The binder covers a patch of helices and loops on an AbiEii/AbiGii toxin family nucleotidyl transferase, where hydrophobic side chains lie among lysines and acidic residues. All structures and binding outcomes here are computational predictions, not measurements.

Target: MISIDELNEVKNRRKTNLYYEEKEYLQYIFLNALSKFADNFVFKGGTCLRICYGLERASEDLDFSTGLSLKKIIGIIDQCLKDFALLNVNCNVYSKKEYQGNLRIEARFEGPLFNGNPSSTNTLKLDFNKRKVKNEVARVIPQLFSDVPAFTIVALDDKEILVEKIRALINRGQPRDLYDVWVLLNNSVILDKKLLSAKLKEEKSKLENIKIPSKEAYTRDLKELLHYLPSYEQVKDYVLGKIVYPAKK

Starting nanobody: EVQLVESGGRLVRTGGSLRLSCAASGFTFSEYSIGWFRQAPGKEREVVAAILRNGDNAWHADSVKGRFTISRDNAKNTVYLQMNSLKPEDTAVYYCAAFELLEEDIDESGYWGQGTQVTVSS

Backbone model:
Amino acid sequence: MISIDELNEVKNRRKTNLYYEEKEYLQYIFLNALSKFADNFVFKGGTCLRICYGLERASEDLDFSTGLSLKKIIGIIDQCLKDFALLNVNCNVYSKKEYQGNLRIEARFEGPLFNGNPSSTNTLKLDFNKRKVKNEVARVIPQLFSDVPAFTIVALDDKEILVEKIRALINRGQPRDLYDVWVLLNNSVILDKKLLSAKLKEEKSKLENIKIPSKEAYTRDLKELLHYLPSYEQVKDYVLGKIVYPAKK
Amino acid sequence: EVQLVESGGRLVRTGGSLRLSCAASGFTFSEYSIGWFRQAPGKEREVVAAILRNGDNAWHADSVKGRFTISRDNAKNTVYLQMNSLKPEDTAVYYCAAFELLEEDIDESGYWGQGTQVTVSS
Repeated sequence: MISIDELNEVKNRRKTNLYYEEKEYLQYIFLNALSKFADNFVFKGGTCLRICYGLERASEDLDFSTGLSLKKIIGIIDQCLKDFALLNVNCNVYSKKEYQGNLRIEARFEGPLFNGNPSSTNTLKLDFNKRKVKNEVARVIPQLFSDVPAFTIVALDDKEILVEKIRALINRGQPRDLYDVWVLLNNSVILDKKLLSAKLKEEKSKLENIKIPSKEAYTRDLKELLHYLPSYEQVKDYVLGKIVYPAKK
Repeated sequence: EVQLVESGGRLVRTGGSLRLSCAASGFTFSEYSIGWFRQAPGKEREVVAAILRNGDNAWHADSVKGRFTISRDNAKNTVYLQMNSLKPEDTAVYYCAAFELLEEDIDESGYWGQGTQVTVSS
């Protein structure tokens, strides 16, 4: 397990806070352990954007697509969580929830910031679903923490993550999804309109029903996740302009 | 038959205000995104503002942001463009269009009005 001094050094270099940097350390340990099973899981969502694609906001959940049965997923995750003990990080699973073939596992960890008080623990939420994905890419994750070597994970391609984030805006309208769409579009990730249309059809959704969060929700939910928060108007107007304005051929 | 009719275009002075209207018939107005477009002489048609079918999400081009406001009244099947602080560069034919998002060629697949002339004098 890394020291508090190393955690502080990484936090300062990464411009995060200690809580989110500890969570990222725990995420790296888990992803390294899961890399032994990389062919069975596609890493995706906001934490994939942060770790694999350089997204600047803090991200908490680990999201995956997998074709494995729930029993096989649980067996693999139990094995991955044992790797924490090798680093002297105590781990306790406190929730396993199944819903419509999806699986959510929640675990509590006594990481570098643990002081014996239960309030000094940190958590990971692991989400697994059977949604089909088209575009996988192998990503080498460089070493960030001294006791977690570099590893390879299978990630969802950023063009497909963009489409999934737009679908999330239609379904739930969360500020993090708006911000993530803005970052991807602003970094010249191409919106694959055919892929978007196909993914919306799977859920009988229409792009016109997109839910843009309020300015108040945007500021409230994102200010603690980012060192610098771009203005709501800039983000909203850019995203709407890219999805409302018909592309030329 | 789908029909869009623009009205309200006229000559105004720099700094003036104008409200354009677009009346729709022959379709359920609330099922479409509606946009205002403009074409100045010798220039390509450009989108000025759009409002999604749910009515809560409006977008304005950077060149008009803060000056123009798109709105819709679904009970009247009408979309408006309120134009304030007008400049000579706003001089153009203004078109209303109804379209679905993700359409690749809105010029062909969208429903268009015939346009209304706005002229802003010095």

Numbering runs sequentially along each chain. Every edit is on the binder, and each variant is compared with the working design, the best so far.

## Variant 1

In CDR2, Leu52 grazes the target, Asn57 hydrogen-bonds to target Ile210's backbone and touches Ile212, and Trp59 rests on target Asp237, Leu240 and Gly241. What do L52I, N57E and W59L do together?

Result: The modelled interface deteriorates sharply, leaving no reliable binding pose. Losing the broad tryptophan ring may contribute, but the three effects cannot be separated.

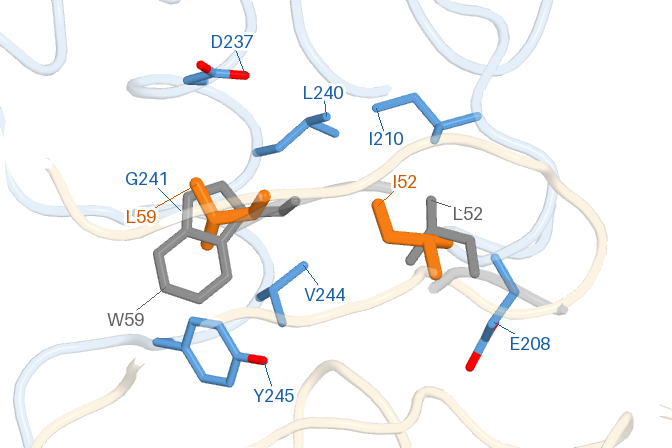
W59L and L52I near target Asp237, Leu240 and Val244, with old side chains gray, new ones orange and target residues blue. Dashes in these pictures mark polar contacts in a single prediction; some don't hold up in repeat predictions, and the text doesn't count them.

## Variant 2

In CDR3, Glu100 brushes target Glu208, while Glu103 skims target Pro246 and Ile106 packs against it. How do E100Y, E103Q and I106V fare?

Result: The combination is computed to be favorable and becomes the working design. Tyr100 lies against Glu208, and binder Phe99 joins Val106 on Pro246, although Asn57 loses its hydrogen bond. Removing negative charge near Glu208 plausibly helps in this setting.

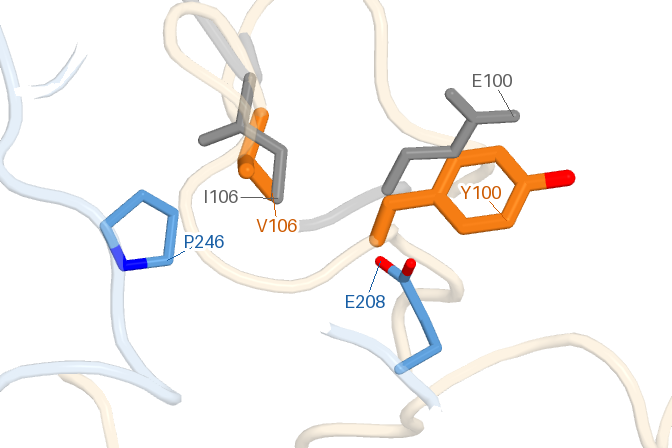
I106V and E100Y beside target Pro246 and Glu208.

## Variant 3

Binder Asn57 touches target Ile212, Tyr100 meets target Glu208, and Gln103 grazes target Pro246. What follows from N57L, Y100D and Q103D?

Result: The modelled interface is about as good as before, and the working design stays. Leu57 still touches Ile212, while Asp100 brings a like charge close to Glu208. A new backbone hydrogen bond from binder Leu101 to target Lys193 may help offset that.

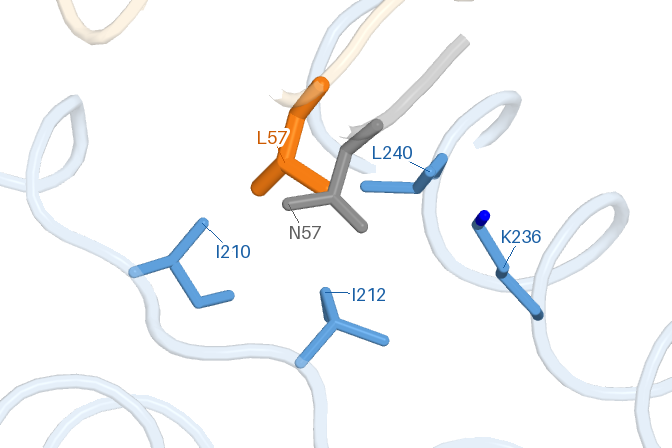
N57L among target Ile210, Ile212, Lys236 and Leu240.

## Variant 4

Binder Trp59 covers target Asp237, Leu240 and Gly241 and hydrogen-bonds to Asp237's backbone. What does W59S do?

Result: This edit is computed to be strongly unfavorable, and no dependable pose emerges. Glycine leaves room on a helix for a flat ring, and serine is probably too small to cover that surface.

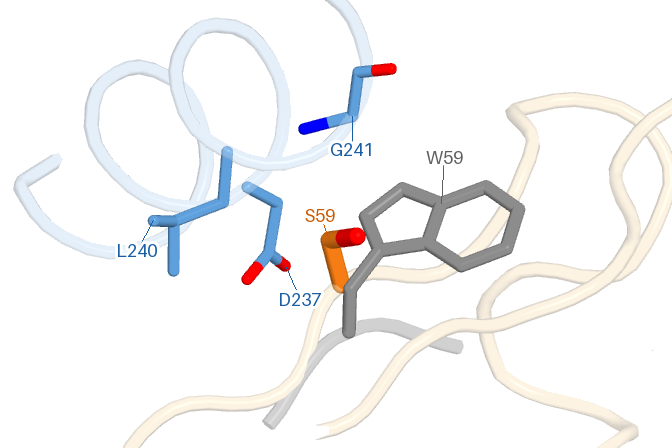
W59S against target Asp237, Leu240 and Gly241.

## Variant 5

Binder Tyr100 leans on target Glu208, while Val106 and, faintly, Gln103 touch target Pro246. What about Y100D, Q103E and V106L?

Result: The modelled interface deteriorates. Leu106 keeps Pro246, but binder Phe99 loses it, Glu103 finds no stable partner, and Asp100 sits near Glu208. Charge repulsion is one possible cause, though no edit is isolated.

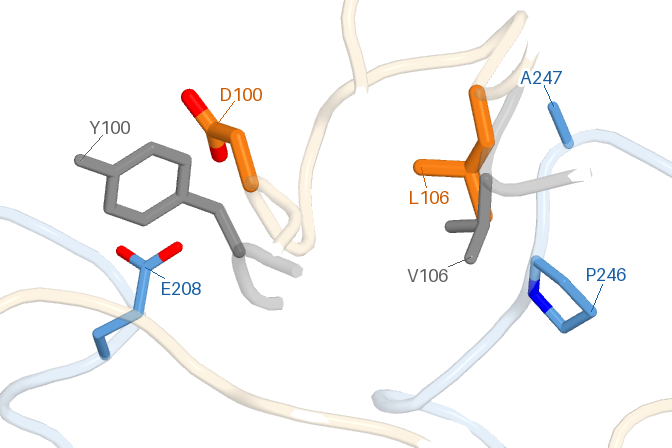
V106L and Y100D with target Glu208, Pro246 and Ala247.

## Variant 6

Ser109 in CDR3 has no lasting contact with the target. How does S109T fare?

Result: The modelled interface improves, and the edit is carried forward. Thr109 makes no lasting contact either, and binder Leu52 loses its packing against target Val244, so the contacts do not explain the gain.

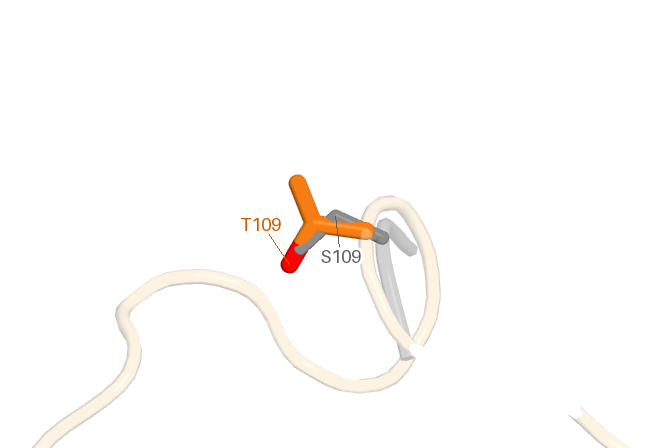
S109T, with no target residue near enough to draw.

## Variant 7

Binder Tyr100 still lies against target Glu208. What happens with Y100E alone?

Result: The edit is computed to be unfavorable, so tyrosine stays. Glu100 only brushes Glu208, although binder Leu52 regains target Val244. In this setting, a neutral ring seems to suit the acidic neighbor better than another acid does.

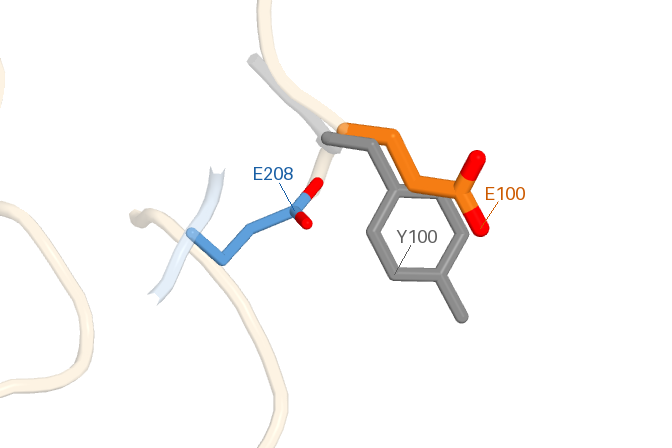
Y100E next to target Glu208.

## Variant 8

Binder Leu52 skims target Ile210, Leu240 and Val244, and Trp59 covers target Leu240 and Gly241. Leu101 in CDR3 nestles against target Leu207, Glu208 and Val244. What comes of L52F, W59Y and L101D?

Result: The modelled interface deteriorates greatly, with no trustworthy pose. Placing aspartate among hydrophobic groups and beside an acid is likely costly, but either CDR2 edit could also be responsible.

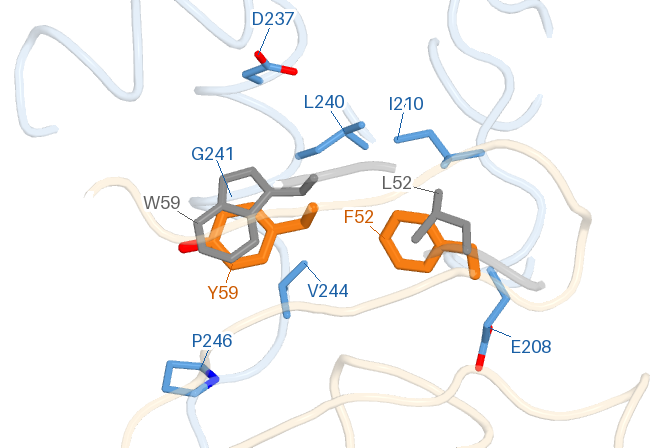
W59Y and L52F near target Ile210, Leu240, Gly241 and Val244.

## Variant 9

In the working design, Val106 now touches target Tyr245. What does one more carbon, V106I, do?

Result: The modelled interface holds about level, and valine stays. Ile106 has no persistent target contact, which suggests that touching Tyr245 from here contributes little.

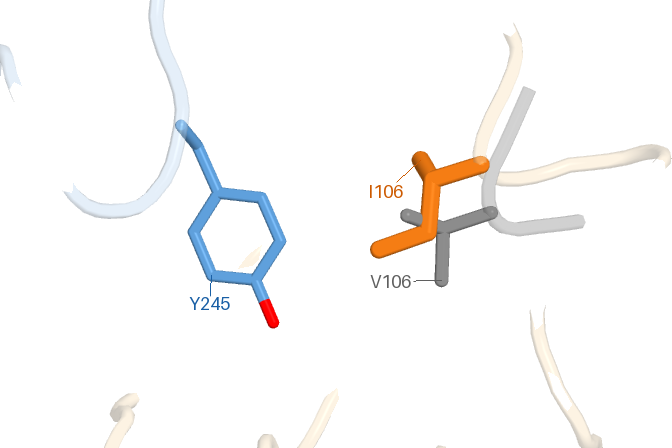
V106I with target Tyr245.

## Variant 10

Phe99 in CDR3 also rests on target Tyr245. How does the larger ring of F99W fare?

Result: It is computed to be unfavorable. Trp99 hydrogen-bonds to target Val244's backbone and meets Pro246, but binder Tyr100 loses target Glu208, and binder Leu102 loses its packing and backbone hydrogen bond with target Ile243. The extra bulk may displace the neighboring loop residues.

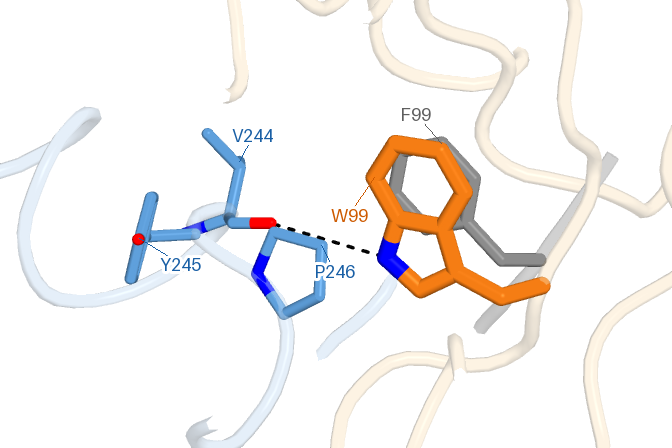
F99W beside target Val244, Tyr245 and Pro246.

## Variant 11

With binder Val106 against target Tyr245, what is the effect of V106P?

Result: The modelled interface deteriorates. Pro106 keeps the contact, and binder Asp107 gains a salt bridge to target Lys248, so the contacts offer no explanation. Proline may constrain CDR3 awkwardly.

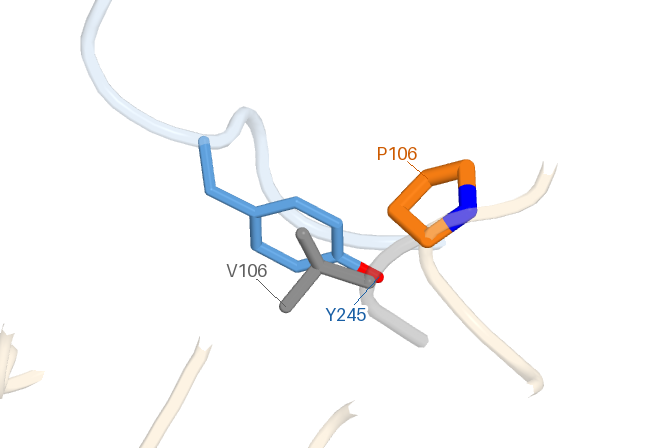
V106P near target Tyr245, with the old binder laid onto the new pose.

## Variant 12

Ser33 in CDR1 has no regular target partner, while Tyr100 touches target Glu208 and Val106 touches target Tyr245. What do S33T, Y100E and V106I do together?

Result: The set is computed to be favorable, and all three enter the working design. Thr33 and Glu100 graze Glu208, Ile106 meets target Pro246, and binder Leu102 trades target Ile243 for Leu196 and Ser197. Neither Y100E nor V106I helps alone, so the gain may come from Thr33 or from the combination.

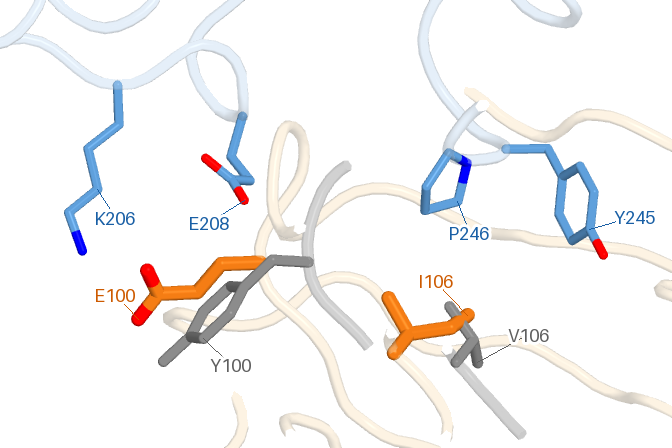
Y100E and V106I with target Lys206, Glu208, Tyr245 and Pro246.

## Variant 13

Binder Leu101 fits against target Leu207, Glu208 and Val244, and its backbone hydrogen-bonds to Glu208. What does L101F do?

Result: The modelled interface deteriorates severely, and no credible pose remains. Phenylalanine is hydrophobic too, so this site probably selects for size and shape as well.

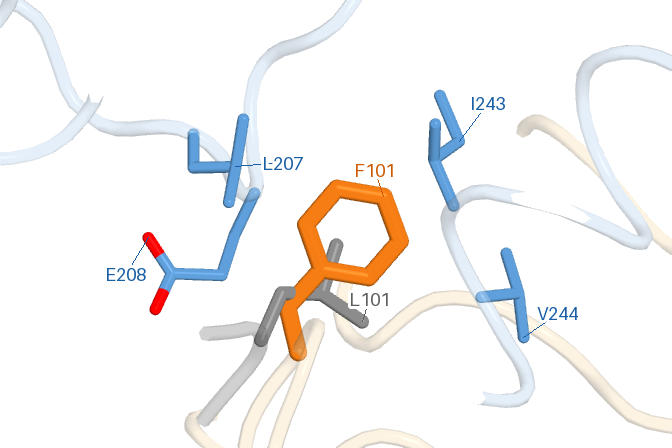
L101F among target Leu207, Glu208, Ile243 and Val244.

## Variant 14

Gly55 in CDR2 makes no sustained contact with the target. What follows from G55P?

Result: The modelled interface improves, and the edit is kept. Pro55 likewise has no sustained contact, but the backbone of neighboring Asp56 gains a hydrogen bond to target Lys236. Proline may hold the loop in a suitable shape.

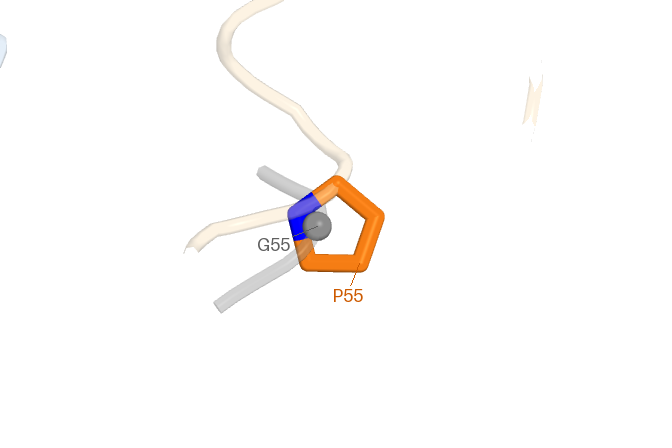
G55P, with no target residue close enough to show.

## What the predictions favor

The best design overall is variant 14, computed to be far more favorable than the start. It differs from the start by S33T, G55P, E103Q and S109T.

Final nanobody: EVQLVESGGRLVRTGGSLRLSCAASGFTFSEYTIGWFRQAPGKEREVVAAILRNPDNAWHADSVKGRFTISRDNAKNTVYLQMNSLKPEDTAVYYCAAFELLQEDIDETGYWGQGTQVTVSS

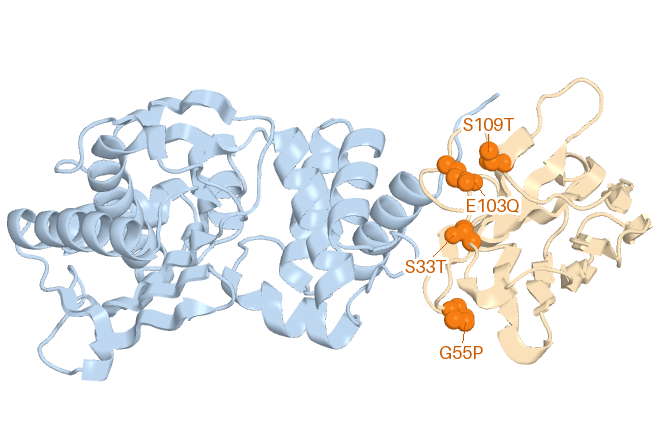
The final complex, with the target pale blue, the binder pale orange and side chains that differ from the start as orange spheres.

The predictions favor two hydrophobic anchors on the binder: a broad tryptophan ring at 59, over target Leu240 and Gly241, and leucine at 101, against target Leu207 and Val244. Every variant that replaces either fares far worse. Around them, binder Leu102 covers target Leu196 and Leu207, while binder Phe37, Val47, Ala50, Leu52 and Ile106 line the target stretch from Val244 to Pro246. Polar links join binder Arg53 to target Asn209 and binder Lys65 to target Asp237.

Away from direct contact, the models prefer proline at binder position 55 and threonine at 109. Position 106 accepts valine or isoleucine. Position 100 depends on context: tyrosine beats glutamate in a direct comparison, yet glutamate is tolerated alongside Thr33 and Ile106. The predictions argue against a small side chain at 59, phenylalanine at 101, tryptophan at 99 and proline at 106.